Shaping a nanobody against a bacterial cupin domain protein

The starting design was a nanobody of 117 residues, set against the beta strands and adjoining loops of a bacterial cupin domain protein. All structures and outcomes here were computed, and no judgment about binding was tested by experiment.

Target sequence: MNIFDFKEEKRENELIDILCREKNLRIERILSYGQTSDWMIQDEDEWVLVIKGKGILEFEDFSLELNPGESFFIKKGQKHRVSYTSKEETTLWLCVFVK

Starting nanobody: QVQLQESGGGLVEAGGSLRLSCLGSGLVSSIIATGWFRQAPGKEREFVASITRSGSYTNYADSVKGRFTISRDNAKNTVYLQMSSLKPEDTAVYYCAGVDASGDRVWGQGTQVTVSS

The predicted pose of the binder on its target:
Amino acid sequence: MNIFDFKEEKRENELIDILCREKNLRIERILSYGQTSDWMIQDEDEWVLVIKGKGILEFEDFSLELNPGESFFIKKGQKHRVSYTSKEETTLWLCVFVK
Amino acid sequence: QVQLQESGGGLVEAGGSLRLSCLGSGLVSSIIATGWFRQAPGKEREFVASITRSGSYTNYADSVKGRFTISRDNAKNTVYLQMSSLKPEDTAVYYCAGVDASGDRVWGQGTQVTVSS
């Protein structure tokens, strides 16, 4: 899949595409348009990259912006949420999950 | 490597104000968020406030909202905590912390704030 192959449009729900699934590895493309998440704890490590748009990750004791080209490694067990995604354009997330 | 140095602590009467500073040195570009934490005697270290590298997004513990303000001056590699309307329960050692893209943290050595009643 070409990760830039999508229609630029507002979405009520995030669009999630599996790019790769192996025994210990999953790679997803996630398209957001203003969606946020509840607080979550994952049993996988996650490396997340924003390719387009903007996202804010909120942790119990810090928050960070991810602009295009910026990444962060979310360790397994870290409580976090997505507290903001751009309401003016699609945010393209590339997510690598490692179990 | 990054080093963080707090300053501005001291003794202040209840209702008073202090400004803490956190000076970064070394590879400061590796830090993507900076925050303030505090630890009172016999208690766990608790979150106070955080600010993103750009300064555009801040977060506060409920116990300090409306009284404390976090800010930064990137030209000086400094993050500030302006504390107002101080209470005896704000007495603690205040720590500056940075986090990098791998989720690893760098801590300062702390500065004592004592609020007398």
């Amino acid at each position: 899949m070409n990760i830039f192959d999508f229609k630029e449009e507002k979405r009520e729900n995030e669009l999630i595409d599996i790019l790769c699934r192996e025994k210990n590895l999953r790679i997803e493309r996630i398209l957001s348009y203003g969606q946020t998440s509840d607080w979550m704890i994952q049993d996988e490590d996650e490396w997340v990259l924003v390719i387009k748009g903007k996202g804010i990750l909120e942790f119990e004791d810090f928050s960070l912006e991810l602009n295009p080209g910026e990444s962060f490694f979310i360790k397994k067990g870290q409580k976090h949420r997505v507290s903001y995604t751009s309401k003016e354009e699609t945010t393209l997330w590339l997510c690598v999950f490692v179990k | 490597q990054v080093q963080l140095q707090e300053s501005g602590g001291g003794l202040v009467e209840a209702g008073g104000s202090l400004r803490l500073s956190c000076l970064g040195s070394g590879l400061v570009s590796s830090i993507i968020a900076t925050g303030w934490f505090r630890q009172a005697p016999g208690k766990e270290r608790e979150f106070v406030a955080s600010i993103t590298r750009s300064g555009s997004y801040t977060n506060y513990a409920d116990s300090v909202k409306g009284r404390f303000t976090i800010s930064r001056d990137n030209a000086k590699n400094t993050v500030y905590l302006q504390m107002s309307s101080l209470k005896p329960e704000d007495t603690a050692v205040y720590y500056c912390a940075g986090v990098d893209a791998s989720g690893d943290r760098v801590w300062g050595q702390g500065t004592q704030v004592t609020v007398s009643s």

Residues are numbered sequentially along each chain, not by an antibody scheme. The nanobody's CDR2 loop lay along the target strand from F62 to E65, while I32 in CDR1 rested on target L64 and F72. In CDR3, A101 made a backbone-to-backbone hydrogen bond with target F73, and D104 and R105 formed salt bridges with target K75 and D61, respectively. The nanobody's framework residues F37 and F47 also leaned on target D61. Every mutation below was made in the nanobody, and each mutant was compared with the working design, the best one up to that point.

The first mutant combined S50V in CDR2 with D100N in CDR3. S50 had rested against target F62, and D100 had grazed target F72. By the model, this mutant was less likely to bind, and it was dropped. It could not be placed on the target with confidence, so there were no new contacts to interpret. Losing the hydroxyl, losing the negative charge or both could have been responsible.

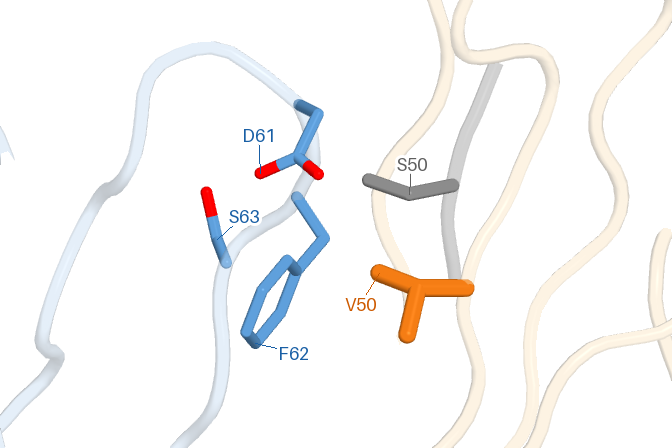
S50V near target D61, F62 and S63, with the old side chain in gray, the new one in orange and target residues in blue. Throughout, dashed lines are the polar contacts of just the one model drawn; the discussion ignores those that don't recur across predictions.

S56N replaced a CDR2 serine that hydrogen bonded to target E65. The predicted chance of binding stayed about level, and the serine was retained. The asparagine found no lasting partner, while the nanobody's Y57 traded contact with target S63 for E65. The lost hydrogen bond seemed dispensable, perhaps because the nanobody's S54 also bonded to that glutamate.

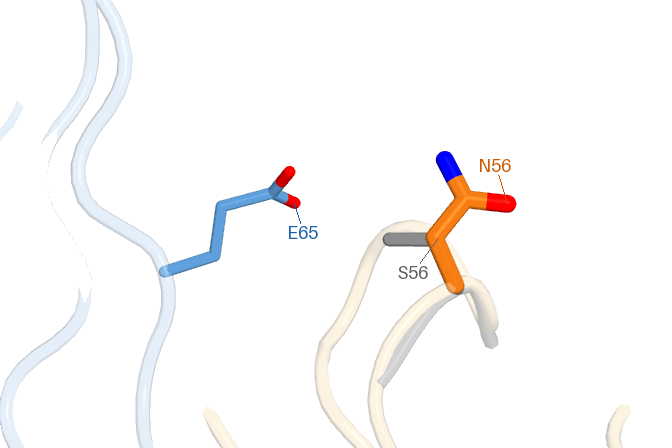
S56N beside target E65.

Next came A33G in CDR1 with S50T. A33 had brushed target S63, and S50 had lain against target F62. The model rated the pair more likely to bind, and it became the working design. G33 stayed in light contact, but T50 reached both F62 and S63 and hydrogen bonded to the S63 backbone. Nearby, the nanobody's T52 picked up target S63, and its Y57 and N59 bonded to target E58. Threonine keeps serine's hydroxyl and adds a methyl group, which plausibly suited a spot between an aromatic ring and a polar backbone, though the glycine may also have helped CDR2 settle.

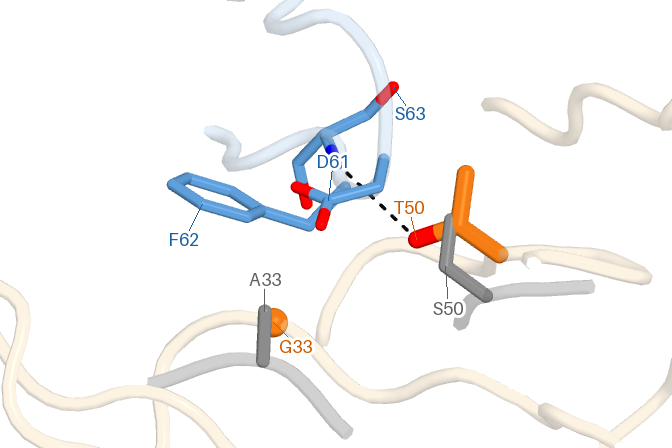
S50T and A33G with target D61, F62 and S63.

I32L reshaped the CDR1 side chain that sat on target L64 and F72. This mutant was more likely to bind, by the model, and was carried forward. The leucine made only light contacts, spread across target L64, E65, L66, E70, S71 and F72, which did not readily explain the gain. Leucine branches farther from the backbone than isoleucine and may have fitted this partly hydrophobic patch with less strain.

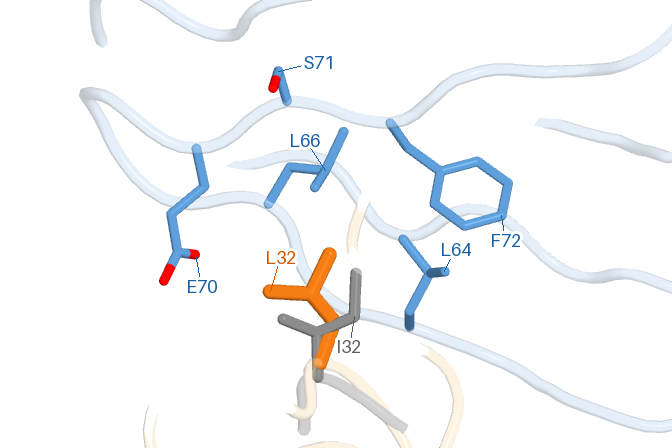
I32L among target L64, L66, E70, S71 and F72.

L32F put an aromatic ring in place of that leucine and its light, scattered contacts. Binding became less likely in the prediction, so leucine stayed. The phenylalanine pressed against target L66 and E70, and the nanobody's D104 regained a salt bridge with target K75 that had faded along the way. Firmer contact was evidently not enough, possibly because the rigid ring fitted the patch less comfortably.

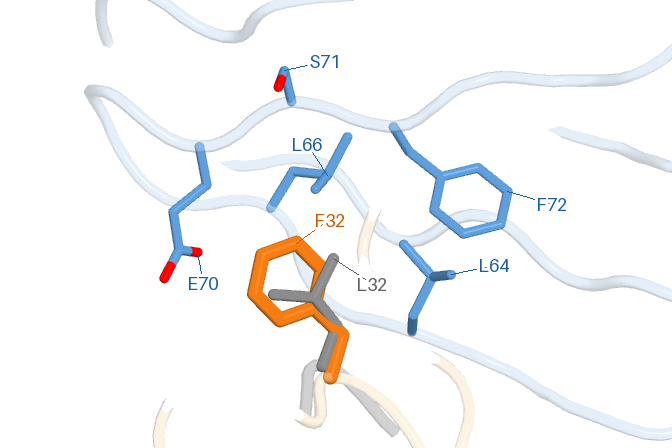
L32F among target L64, L66, E70, S71 and F72.

Another mutant paired L32Y with A101Y. L32 had skimmed the patch around target L64 and F72, and A101 had made the backbone bond to target F73. The model judged it far less likely to bind, and it was discarded. Y32 made broad contact with the patch and bonded to the backbone of target S71, but Y101 only grazed target S71 to F73, and the backbone pairing was gone. The added bulk may have pushed CDR3 out of position, although the two tyrosines could not be judged separately.

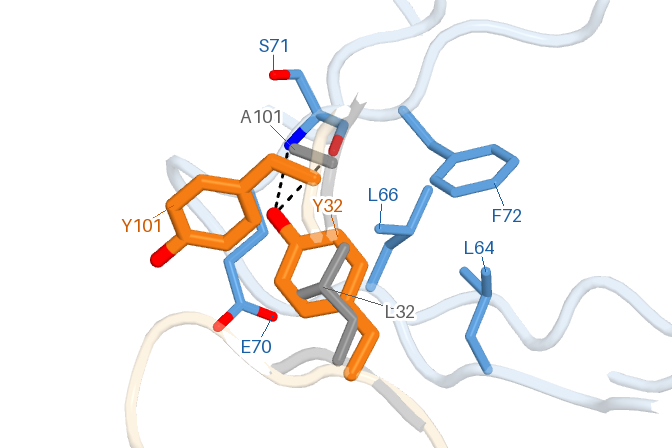
L32Y and A101Y with target L64, L66, E70, S71 and F72.

G103N added a side chain to a CDR3 position that had only just reached target F72. The resulting design was predicted to be more likely to bind and took over as the working design. The asparagine lay against target F72 and K75 and hydrogen bonded to target Q78 and the backbone of F73. Its amide, able to both donate and accept hydrogen bonds, probably helped fasten CDR3 here. The gain came even though the nanobody's S56 let go of target E65.

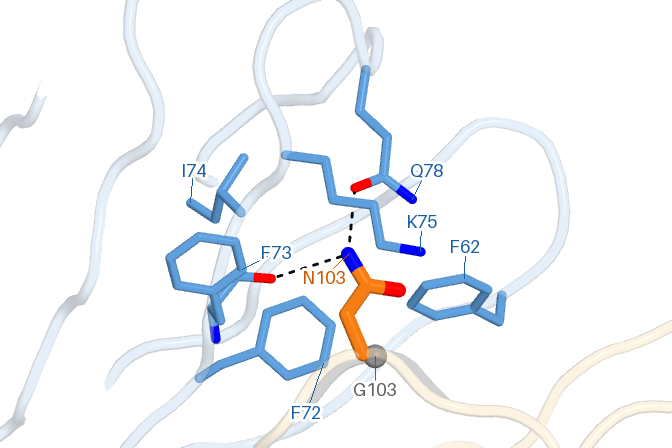
G103N with target F62, F72, F73, I74, K75 and Q78.

G33L was then tried with I51V in CDR2. G33 had lightly touched target S63 and L64, and I51 had brushed S63. Modelled binding became much less likely, and neither mutation was kept. No reliable docked arrangement emerged. A leucine might have crowded the place where glycine passed close to the target strand, but the smaller side chain at 51 could also have mattered.

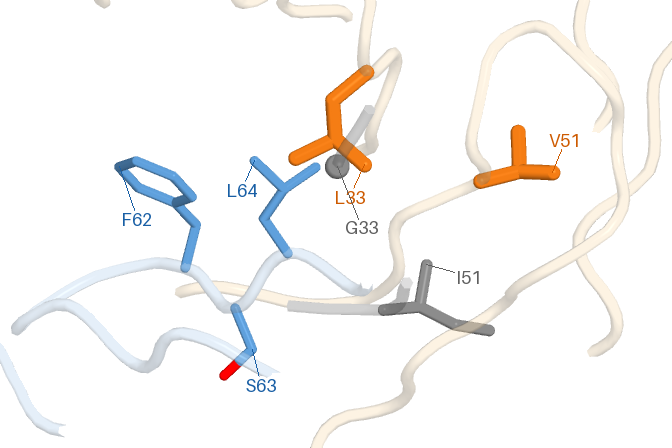
G33L and I51V near target F62, S63 and L64.

T52V and R105K arrived together. T52 had lain along target S63, L64 and E65, while R105 had formed a salt bridge with target D61 and leaned on F62. By the model, the mutant was more likely to bind, and both mutations entered the working design. Each new residue kept its predecessor's contacts. The nanobody's S56 recovered its bond to target E65, and its Y57 reached target S83. Valine swaps threonine's hydroxyl for a methyl, which may have suited target L64, and lysine preserves the positive charge, but neither could be credited alone.

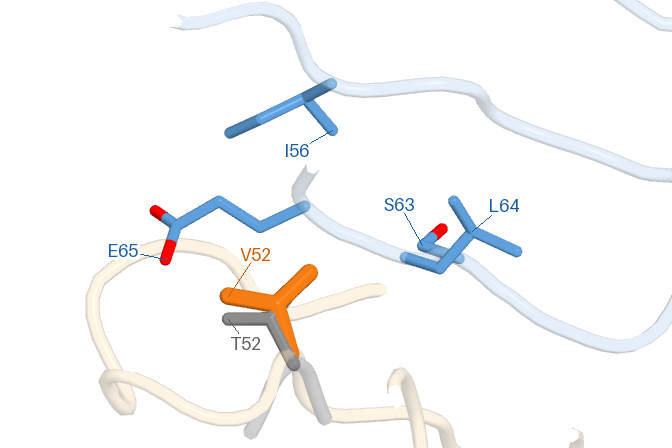
T52V alongside target I56, S63, L64 and E65.

S102N altered a CDR3 serine in faint contact with target F73. The model found the mutant about as likely to bind as before, and the working design stood. The asparagine touched F73 just as faintly, suggesting that this side chain contributed little.

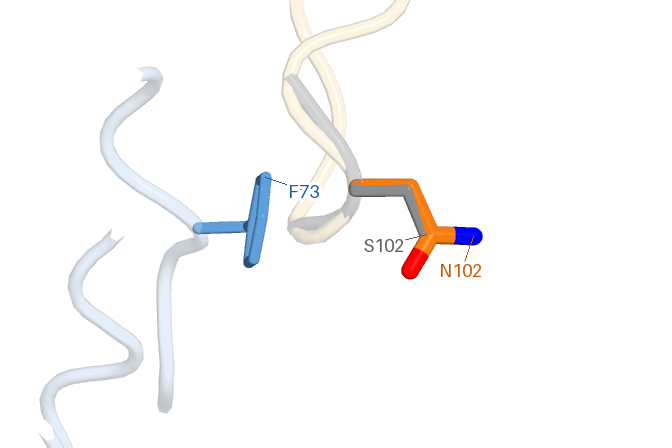
S102N near target F73.

The following mutant joined G33L and A101Y. G33 had sat close to target S63 and L64, and A101 had paired with the backbone of target F73. Predicted binding was far less likely, and the mutant was set aside. L33 held no consistent contact, and Y101 again lost the backbone bond. The nanobody's T50, Y57 and N59 also lost contacts, which new ones from L32, T34 and N103 did not offset. Both mutations had now appeared only in much poorer mutants, hinting that these positions needed small residues, though neither was tested alone.

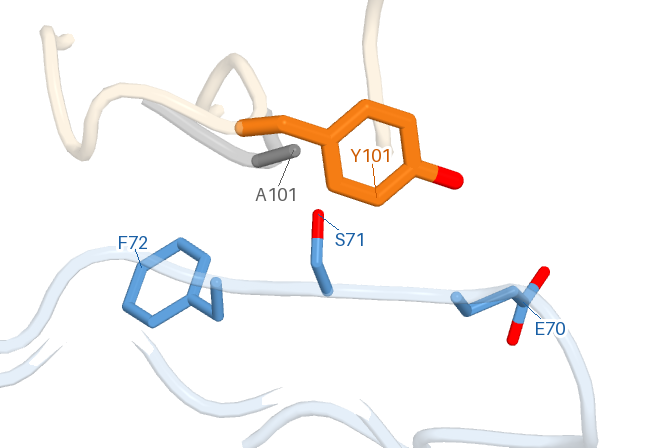
A101Y with target E70, S71 and F72.

I51H was combined with V99Y in CDR3. I51 had been at the fringe of target S63, while V99 had nestled against target F62 and F72. This design was much less likely to bind, according to the model, and went no further. H51 remained peripheral, and Y99 kept F62 but lost F72. The nanobody's K105 came off target F62, and T50 and N59 lost contacts too. Tyrosine may have been too large for the space by the two target rings, or histidine may have disturbed the packing beneath CDR2.

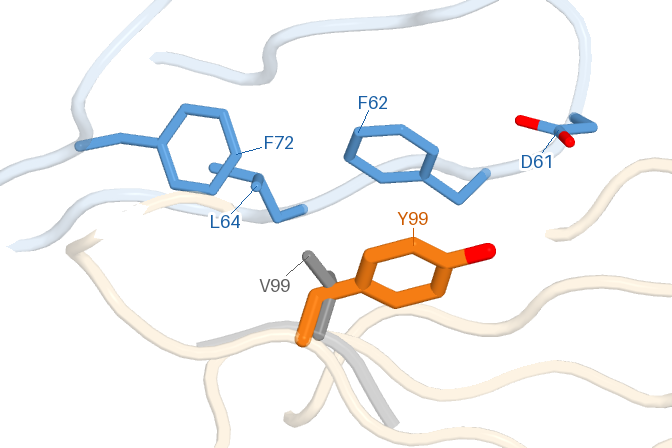
V99Y with target D61, F62, L64 and F72.

T50S and V52T restored two starting residues. T50 had touched target F62 and S63 and bonded to the S63 backbone, and V52 had lain along target S63 to E65. The mutant came out less likely to bind in the model, so T50 and V52 remained. S50 kept only F62, and T52 matched the valine's contacts, while the nanobody's S56 lost target E65. This supported the value of T50 and V52 as a pair without separating their contributions.

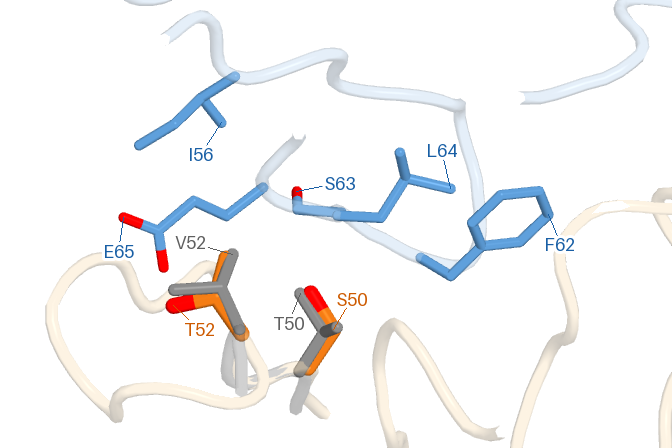
V52T and T50S along target I56, F62, S63, L64 and E65.

V99I added a carbon to the valine resting on target F62 and F72. The modelled likelihood of binding hardly moved, and valine was kept. Isoleucine held both rings and reached target L64, which the nanobody's L32 also met more firmly. The site appeared to tolerate a slightly larger aliphatic side chain without rewarding it.

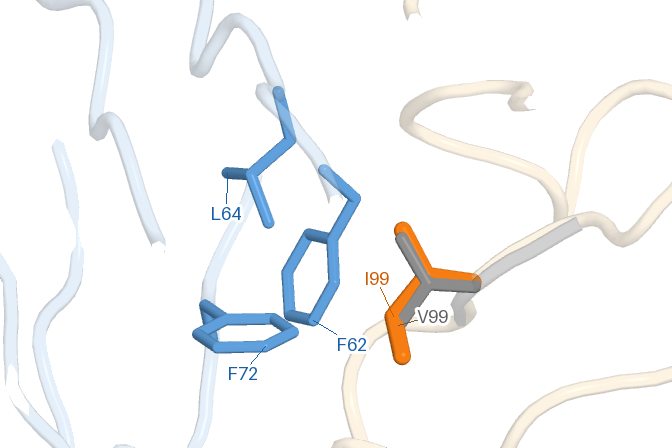
V99I with target F62, L64 and F72.

R53W replaced a CDR2 arginine that formed a salt bridge with target E70 in the working design. The model considered it less likely to bind, and the arginine stayed. Tryptophan made no lasting contact, and a new backbone hydrogen bond between the nanobody's N103 and target K75 did not compensate. The likeliest cause was the loss of a positive charge facing an acidic residue.

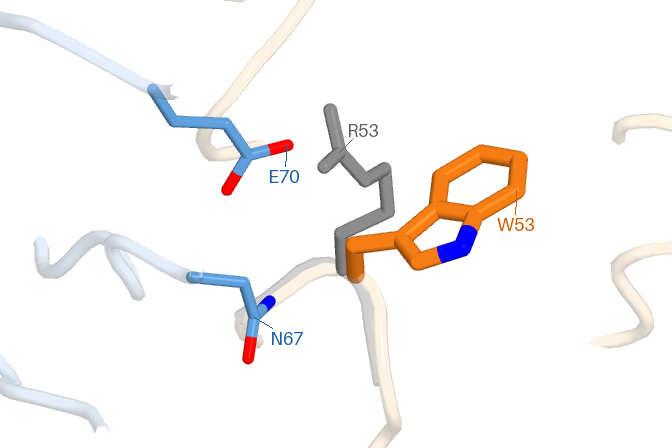
R53W near target N67 and E70.

T34Y in CDR1 came with Y57F. T34 had grazed target S63, while Y57 had rested on target I56, S63 and S83 and hydrogen bonded to E58. Binding was predicted to be neither more nor less likely, and the pair was not adopted. Y34 remained marginal, and F57 kept the ring's contacts, touching E58 without bonding to it. The nanobody's L32 gained firmer contact with target L64 as T50 eased off S63. The hydroxyl at 57 looked optional, unless opposing effects had cancelled.

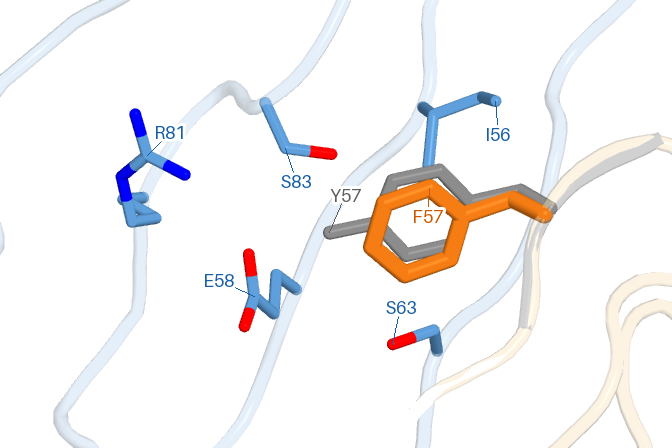
Y57F with target I56, E58, S63, R81 and S83.

N103G removed the asparagine that lay against target F72 and K75 and bonded to F73 and Q78. By the model, that left the nanobody less likely to bind, and N103 was retained. Glycine made only glancing contacts and lost the hydrogen bonds. The reversal showed that the asparagine still mattered to the prediction after other positions had changed.

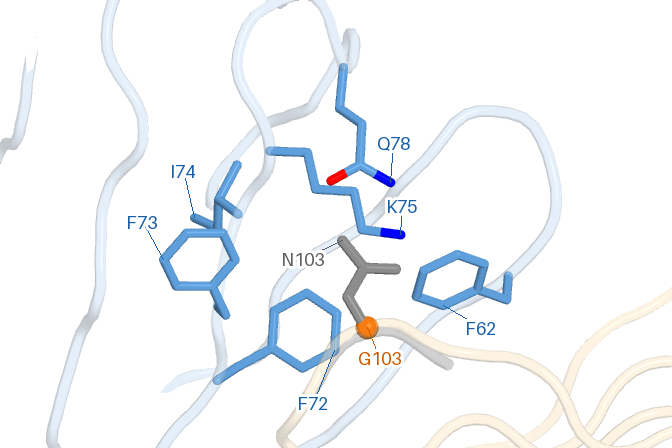
N103G with target F62, F72, F73, I74, K75 and Q78.

Y57R put a positive charge in place of the tyrosine that covered target I56, S63 and S83 and bonded to E58. The model saw about the same chance of binding, so tyrosine stayed. Arginine kept I56 and formed a salt bridge with E58, and the nanobody's N59 bonded to target S63. However, the new charge also lay near target R81, and that repulsion, with the lost ring contacts, may have cancelled the benefit.

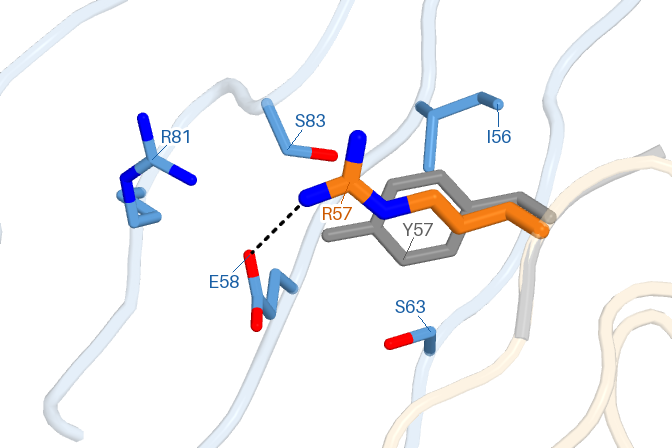
Y57R with target I56, E58, S63, R81 and S83.

The best design overall was the one reached with T52V and R105K, which also carried I32L, A33G, S50T and G103N. By the model, it was far more likely to bind than the starting nanobody, and its interface was predicted with confidence.

Final nanobody: QVQLQESGGGLVEAGGSLRLSCLGSGLVSSILGTGWFRQAPGKEREFVATIVRSGSYTNYADSVKGRFTISRDNAKNTVYLQMSSLKPEDTAVYYCAGVDASNDKVWGQGTQVTVSS

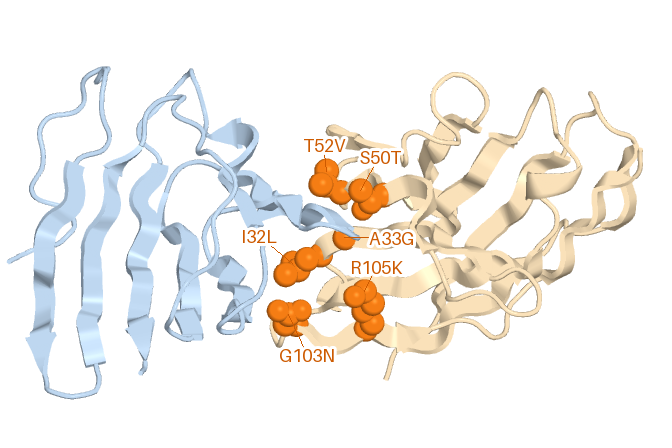
The final complex, with the target in pale blue, the nanobody in pale orange and side chains that differ from the start as orange spheres.

Against this target, the predictions favored compact side chains along its F62 to E65 strand and beside F72. On the nanobody, that meant leucine at 32, valine or isoleucine at 99 and, with the credit shared among paired mutations, glycine at 33, threonine at 50 and valine at 52. CDR3 did best with A101 paired to the target's F73 backbone and asparagine at 103 bonding to that backbone and to Q78. Positive residues at nanobody positions 53 and 105 suited target E70 and D61, with framework F37 and F47 also resting on D61. Nanobody positions 56, 57 and 102 tolerated the substitutions tried.

The predictions argued against an aromatic ring at nanobody position 32, trading R53 for tryptophan and stripping the side chain from N103. Bulky residues at 33, 99 and 101 were also suspect, though they were seen only alongside other mutations. Added contact alone was a poor guide, and the model preferred side chains that fitted while leaving the CDR2 contacts and the CDR3 backbone pairing in place.